Interviewer: What is the starting design, and how does it sit on its target? I have these sequences.

The target, a tetracyclin repressor-like C-terminal domain-containing protein from Bacillus pseudomycoides: MGVRYVEEIKKASNTFDKLKVFISVFTSLVHNDPFPRGCPIMNVTLEADDYHPLMAEQARIAMNQLLGIIEWIITKGIEQGELTSDTQAKQIAIIWISSLEGALALSRLYQDTTYLDTVSSRLLAELKKQITAN

The starting nanobody, numbered sequentially rather than by an antibody scheme: QVQLVESGGGLVQAGGSLRLSCAASGFTDNVIVYAWYRQAPGKEREWVAAIFELIGLIKYADSVKGRFTISRDNAKNTVYLQMNSLKPEDTAVYYCYVFDDERYWGQGTQVTVSA

In silico complex, binder last:
Amino acid sequence: MGVRYVEEIKKASNTFDKLKVFISVFTSLVHNDPFPRGCPIMNVTLEADDYHPLMAEQARIAMNQLLGIIEWIITKGIEQGELTSDTQAKQIAIIWISSLEGALALSRLYQDTTYLDTVSSRLLAELKKQITAN
Amino acid sequence: QVQLVESGGGLVQAGGSLRLSCAASGFTDNVIVYAWYRQAPGKEREWVAAIFELIGLIKYADSVKGRFTISRDNAKNTVYLQMNSLKPEDTAVYYCYVFDDERYWGQGTQVTVSA
């Protein structure tokens, strides 16, 4: 996730729209390159079944950044009164990143954005139910 | 209601050009992706081109890169696909696709490229 995309996330005015920007980044990765390039972070994670501590540490750092972006978005939504104070930001981040990474892998494998779009739609619908202000 | 209506398909000789239009009504701002897909007889539907307006990005399938241009006119709520240097293998039904927080497909428009 580049610095440019973080700025686009910050520009969005509410939680729902910030998450749509985040999804746009993931969806764009489906169309990047047909095969050898899936999500770079997930590729390193899956290939670390041999002992490669430096690669594993880099993958952890990158995943923590993705998790942190979602946590930050949810925390801002709590601060702005869009989400209740008992909203579980870390739990939401885990569900979002796990689901989106899996859906990205499937979408690149089948060259079909349907997997990612389906998962993204469900994640947004579930979040929409948690928003207290319309 | 959300509606997607494609137009501009037809029969064209190899090397020719066509411009597809997709009138996209009923959408609010903050669409995640506008795209064109195509499906040739007996084949699976495949992605052709996409606009990710929220992040200012446009992408093309390798098979059409340099020949096709996707664009959108905000004022008319219309997505376009300009297709130049058409080849017989571009023959397919072309579908307009929009994803905001739900997925929407148009009815399709036939493009036929004769040798």

Designer: It lies across a mostly helical surface. Its CDR1 and CDR2 loops mainly meet the target's stretch from Asp17 to His31, while CDR3 covers the target helix from Asp117 to Lys128. All structures and binding outcomes here are computed, not measured.

Interviewer: Round one changes the binder's Leu54 to Asn, in CDR2, where the leucine rests against target Lys20 and Val21. Is that harmful or helpful?

Designer: Very harmful, apparently: the prediction no longer settles on a bound pose. Asparagine is similar in size but polar, so it probably lacks the nonpolar surface this patch needs.

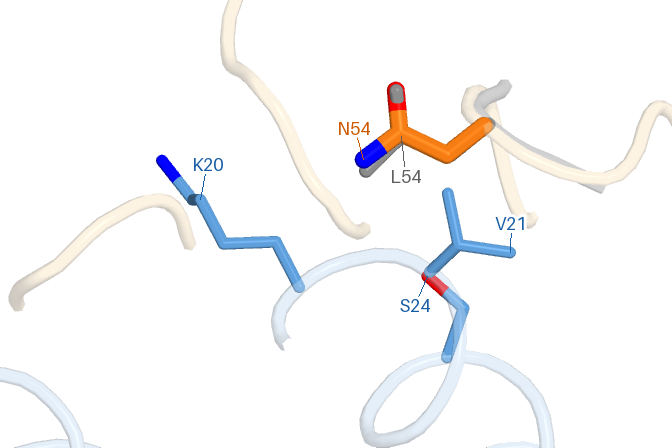
Leu54 to Asn is shown near target Lys20, Val21 and Ser24, with the old side chain gray, the new one orange and target residues blue. Here and below, any dashes link polar atoms that lie close in one sampled model; some don't hold up in repeat predictions, and the text doesn't count them.

Interviewer: Neighboring Ile55 touches target Tyr5, Ser24 and Val25, and its backbone hydrogen-bonds to Arg4. Suppose someone changes Ile55 to Pro. Is that an upgrade?

Designer: No, a large predicted downgrade, with no reliable placement. Proline restricts the backbone and has less reach, which could disturb both the bond and the packing.

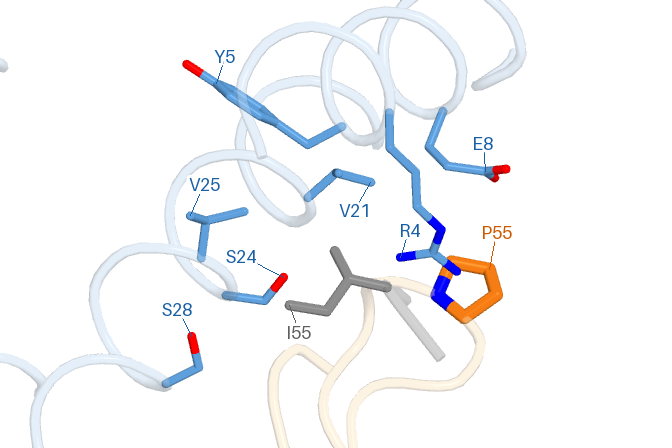
Ile55 to Pro is shown near target Arg4, Tyr5, Ser24 and Val25.

Interviewer: Round three combines Asn30 to Trp, Phe52 to His, Lys59 to Asn and Asp101 to Phe. In CDR1, Asn30 hydrogen-bonds to target Asp17 and Lys20. In CDR2, Phe52 and Lys59 meet target Ser28 and His31, and CDR3's Asp101 forms a salt bridge with target Lys128. Would the binder hold more firmly?

Designer: No, far less firmly in the prediction, which finds no convincing pose. Losing the salt bridge may matter, but no mutation can be singled out.

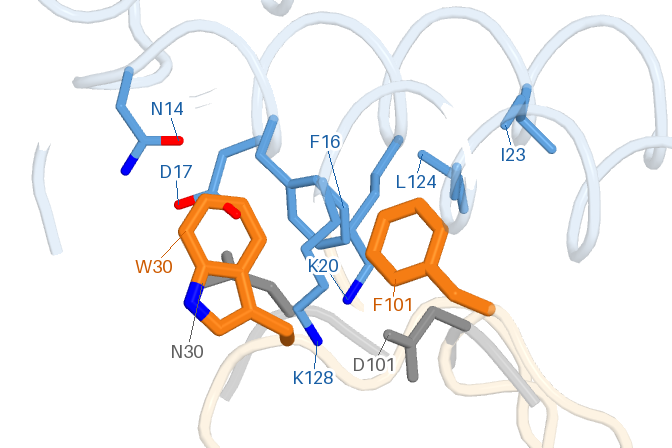
Asp101 to Phe and Asn30 to Trp are overlaid on the earlier pose, near target Asp17, Lys20 and Lys128.

Interviewer: Next come Leu54 to Pro, Leu57 to Ala and Asp101 to Asn. This involves the packing at target Val21, the Lys128 bridge, and Leu57's faint touch on target Tyr5 and Ser28. Harmful or helpful?

Designer: Very harmful, by prediction, and the placement is uncertain. Reduced CDR2 packing and a neutralized charge are both plausible causes.

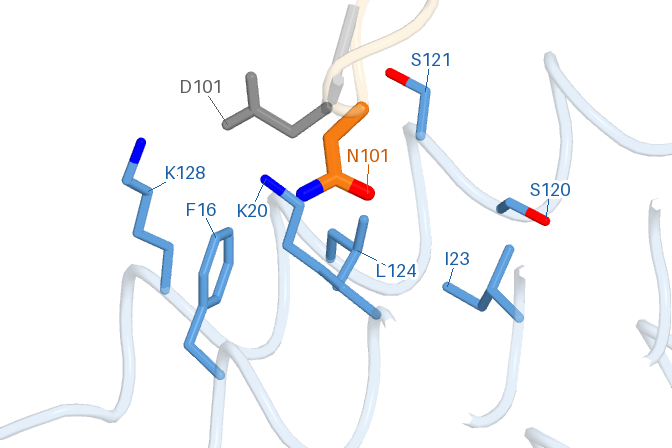
Asp101 to Asn is overlaid on the earlier pose, near target Phe16, Leu124 and Lys128.

Interviewer: Suppose we take Ile32 to Glu, Phe52 to Leu, Leu54 to Arg and Asp101 to Gly. CDR1's Ile32 lies against target Lys20, Ile23 and Ser24, Phe52 and Leu54 share that helix, and Asp101 holds target Lys128. An upgrade?

Designer: No, a steep computed downgrade, without a dependable pose. Charges at packing positions may be costly, since burying them strips away their water.

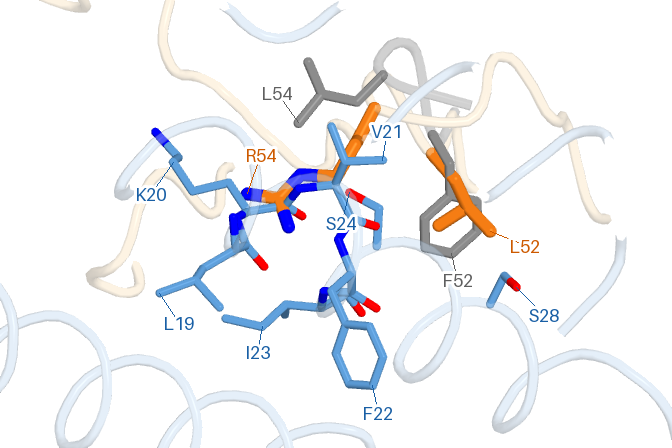
Phe52 to Leu and Leu54 to Arg are overlaid on the earlier pose, near target Lys20, Val21 and Ser28.

Interviewer: Round six has Ile32 to Asp, Phe99 to Arg and Glu102 to Ser. Ile32 meets target Ile23. In CDR3, Phe99 covers target Asp117, Ser120 and Ser121, and Glu102 hydrogen-bonds to that last serine. Would the hold be firmer?

Designer: No, it is predicted to be much weaker, with no clear docking. Again nonpolar residues become charged, a likely but unisolated cause.

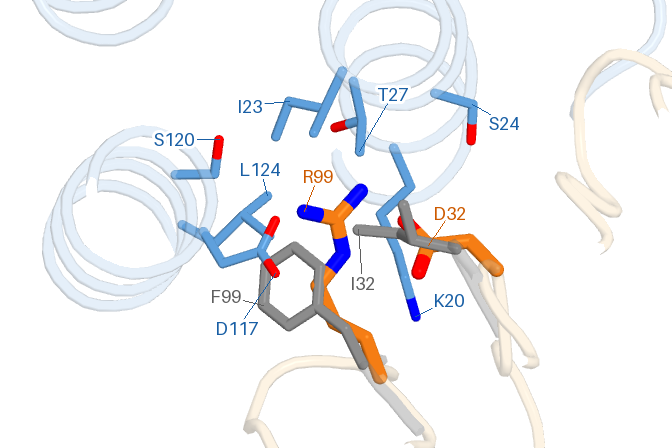
Phe99 to Arg and Ile32 to Asp are overlaid on the earlier pose, near target Ile23, Asp117 and Ser120.

Interviewer: Gly56, in CDR2, only grazes target Arg4. Is Gly56 to Arg harmful or helpful?

Designer: Helpful, the prediction says. Arg56 forms a salt bridge with target Glu8, beyond glycine's reach, which probably explains the gain. This design replaces the start as the template, the best so far, on which mutations are made.

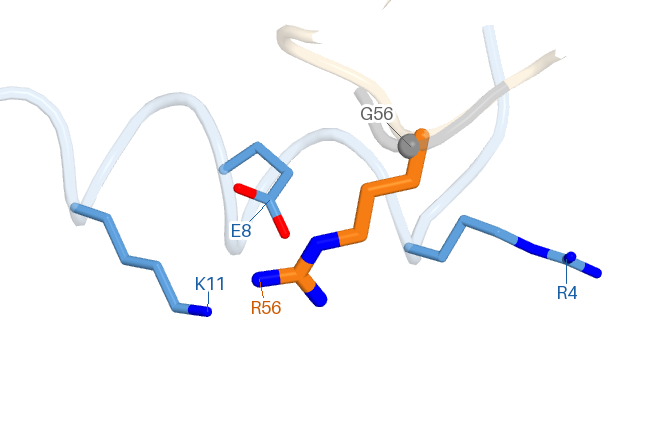
Gly56 to Arg is shown near target Arg4, Glu8 and Lys11.

Interviewer: Suppose someone swaps in Ile32 to Leu, Leu54 to Val, Lys59 to Tyr and Asp101 to Asn. The first two flank target Lys20, Lys59 bonds to the target backbone at Ser28 and His31, and Asp101 pairs with target Lys128. An upgrade?

Designer: No, a major predicted downgrade, with no trustworthy pose. The first two mutations stay nonpolar, so altered shape or lost polar bonds elsewhere could be responsible.

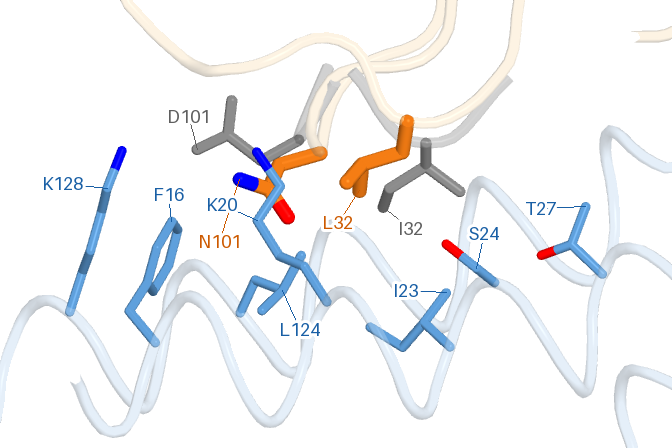
Asp101 to Asn and Ile32 to Leu are overlaid on the earlier pose, near target Lys20, Ile23 and Lys128.

Interviewer: Round nine brings Asp29 to Arg, Ile55 to Val, Leu57 to Val and Tyr97 to Phe. Asp29 has no stable partner, Ile55 and Leu57 sit by target Tyr5, and CDR3's Tyr97 hydrogen-bonds to target Asp117. Would it hold more firmly?

Designer: No, far less firmly as modelled, and the pose is unresolved. Shortening Ile55 and removing Tyr97's hydroxyl look mild, but either could undo a contact.

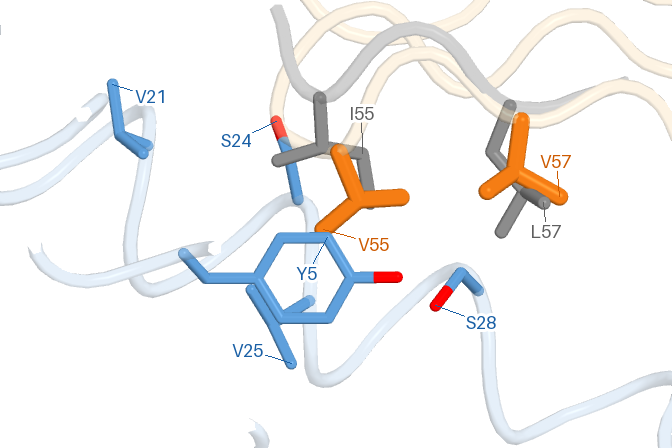
Ile55 to Val and Leu57 to Val are overlaid on the earlier pose, near target Tyr5, Val25 and Ser28.

Interviewer: What about Phe52 to Asn, Leu57 to Ile and Phe99 to Asn? Phe52 presses on target Thr27 and Ser28, Leu57 brushes target Tyr5, and Phe99 covers target Ser120 and its neighbors. Harmful or helpful?

Designer: Very harmful, apparently, as no credible complex is predicted. Small amides probably cannot fill the space the rings leave against both helices.

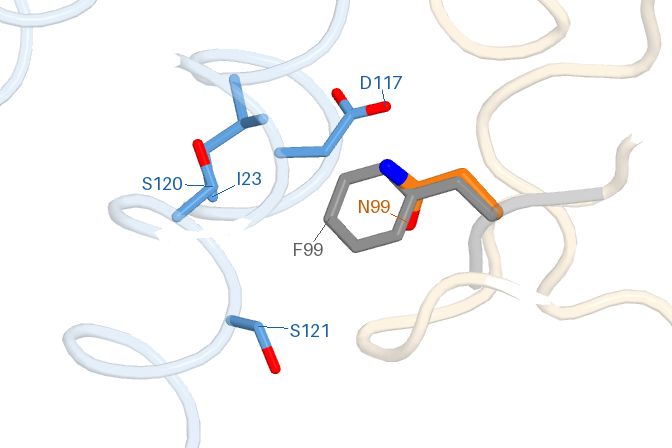
Phe99 to Asn is overlaid on the earlier pose, near target Asp117, Ser120 and Ser121.

Interviewer: Suppose those same CDR2 contacts are changed by Phe52 to Leu and Leu57 to Glu, along with Arg103 to Gln. CDR3's Arg103 leans on target Asp117 and hydrogen-bonds to Thr118. An upgrade?

Designer: Yes, a predicted upgrade, and all three enter the template. Glu57 makes a salt bridge with target Arg4 and both packs against and hydrogen-bonds to Tyr5. Leu52 and Gln103 keep their predecessors' contacts, while binder Lys59 trades its bonds to the target backbone for packing against Ser28. Glu57's pairing is a plausible contributor, though it isn't tested alone.

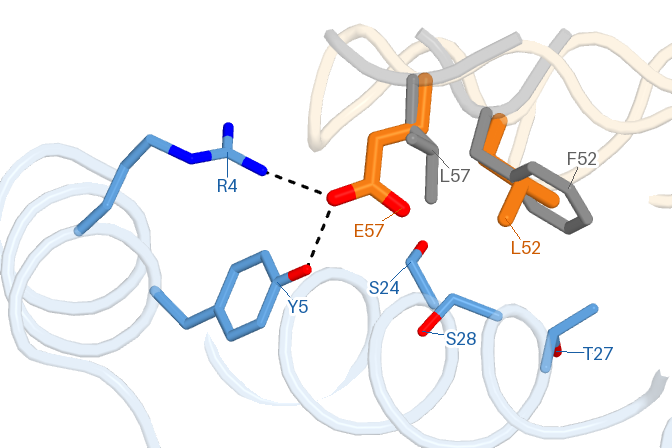
Phe52 to Leu and Leu57 to Glu are shown near target Arg4, Tyr5, Thr27 and Ser28.

Interviewer: Round twelve has Ile32 to Met, Ile55 to Met and Asp101 to Ile. Both isoleucines touch target Ser24, and Asp101 still bridges to target Lys128. Would the grip be firmer?

Designer: No, it is expected to be weaker. Met32 loses target Ser24, Met55 adds target Ser28 but loses the Arg4 bond, and Ile101 rests on target Lys20. The bridges to target Lys128 and Glu8 disappear, as does the bond to Asp17. The new packing seemingly cannot repay those polar losses.

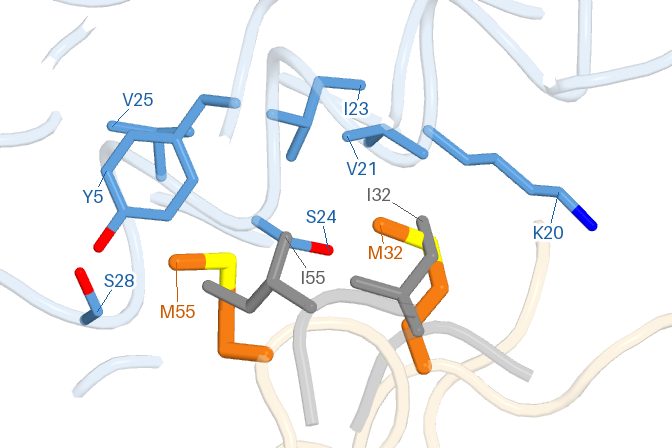
Ile55 to Met and Ile32 to Met are shown near target Tyr5, Lys20, Ile23 and Ser24.

Interviewer: Next are Asp29 to Glu, Tyr97 to Trp, Phe99 to Tyr and Asp101 to Ser. Asp29 skims target Lys20, both rings meet target Asp117, and Asp101 has its salt bridge. Harmful or helpful?

Designer: Very harmful in the prediction, with no settled pose. Larger rings may crowd the helix, and serine cannot replace the charge.

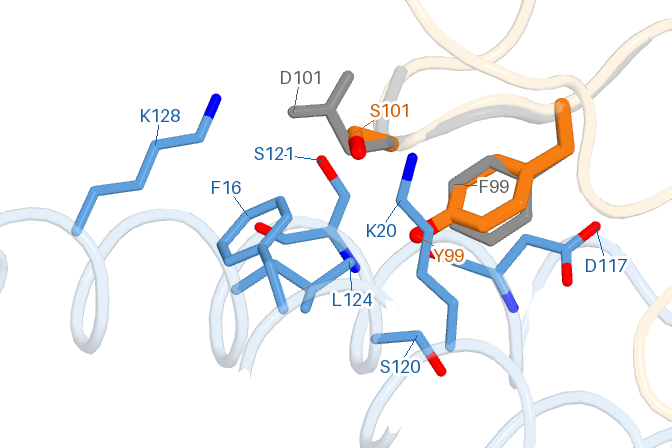
Phe99 to Tyr and Asp101 to Ser are overlaid on the earlier pose, near target Asp117, Ser121 and Lys128.

Interviewer: Suppose we take Val33 to Thr, Glu53 to Pro, Asp100 to His and Asp101 to Glu. Val33 grazes target Thr27 and Asp117, Glu53 has no steady partner, and Asp100 brushes target Lys20 and Leu124. Asp101 bonds to target Ser121 and Lys128. An upgrade?

Designer: Yes, a computed upgrade, and all four join the template. Glu101 keeps those bonds and adds packing and a salt bridge with target Lys20. Binder Gln103 gains a bond to target Thr114's backbone, while Ile32 lets go of target Ser24. Glutamate's extra reach may help, though the other mutations, which hardly contact the target, could shape the loops.

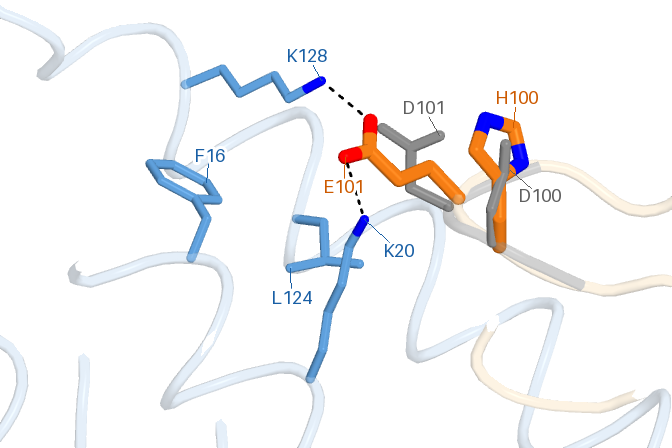
Asp101 to Glu and Asp100 to His are shown near target Phe16, Lys20, Leu124 and Lys128.

Interviewer: Round fifteen has Asn30 to Val, Leu52 to Ile and Leu54 to Tyr. Their target partners are, respectively, Asp17 and Lys20, Thr27 and Ser28, and Lys20. Would it hold more firmly?

Designer: No, about as firmly as before, by prediction, so the template stays. Val30 loses its contacts, but Tyr54 hydrogen-bonds to target Asp17 and lies along Lys20 and Val21, and Ile52 adds target Ser24. Gains and losses may cancel.

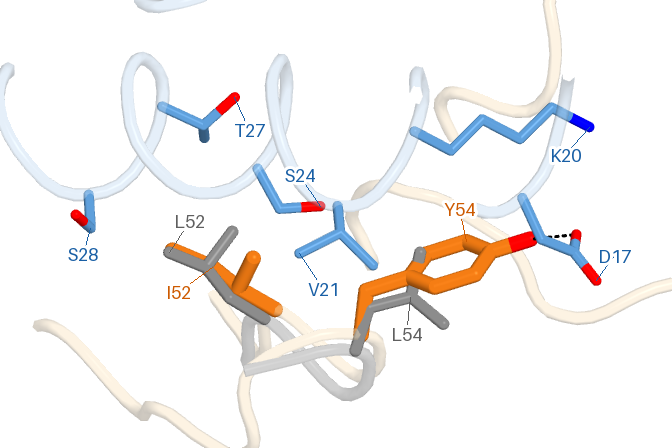
Leu54 to Tyr and Leu52 to Ile are shown near target Asp17, Lys20, Ser24 and Thr27.

Interviewer: Consider Asn30 to Gln, Ile32 to Tyr, Leu54 to Lys and Lys59 to His. The first three surround target Lys20, and Lys59 now meets target Ser28 and Asn32. Harmful or helpful?

Designer: Harmful, as modelled. Tyr32 reaches target Leu124, Lys54 lies against target Lys20 and Val21, and His59 bonds to target Ser28. But Gln30 misses target Asp17, Ile55 leaves target Tyr5, and Glu101 loses its Lys20 bridge. Added bulk and positive charge around that target lysine may be the trouble.

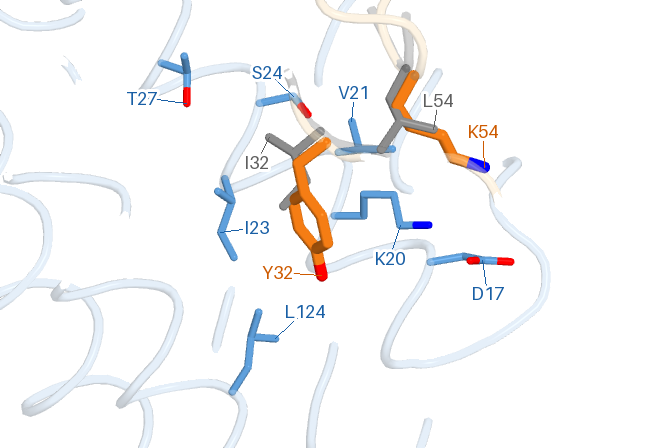
Ile32 to Tyr and Leu54 to Lys are shown near target Lys20, Val21, Ile23 and Leu124.

Interviewer: Which design comes out best?

Designer: The one from round fourteen, which carries the mutations of rounds seven and eleven too. It is predicted to bind far better than the start, with a confidently modelled interface.

Its sequence: QVQLVESGGGLVQAGGSLRLSCAASGFTDNVITYAWYRQAPGKEREWVAAILPLIREIKYADSVKGRFTISRDNAKNTVYLQMNSLKPEDTAVYYCYVFHEEQYWGQGTQVTVSA

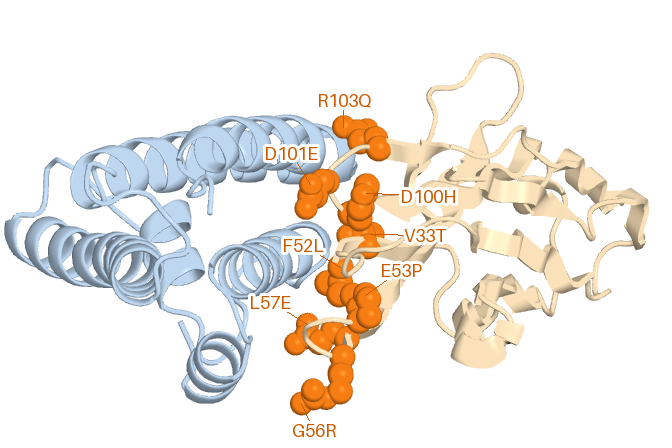
The final complex is shown with the target pale blue, the binder pale orange and side chains that differ from the start as orange spheres.

Interviewer: So what does this target want from a binder?

Designer: The predictions favor a nonpolar center: binder Ile32, Leu52, Leu54 and Ile55 along the target helix from Lys20 to Ser28, and Phe99 against the helix bearing Ser120. Position 52 need not be aromatic, and position 54 seems to want ample nonpolar surface, from leucine or perhaps tyrosine.

Around that center, they favor complementary charges with enough reach: Arg56 for target Glu8, Glu57 for target Arg4, and Glu101 for target Lys20 and Lys128. Binder Asn30 and Tyr97 hydrogen-bond to target Asp17 and Asp117, respectively, and framework Tyr37 and Arg45 engage target Asp112.

They disfavor asparagine at binder position 54 and proline at 55 most clearly. Charges at 32, replacing Phe99 and removing the acid at 101 also look worth avoiding, although that evidence comes only from combined mutations.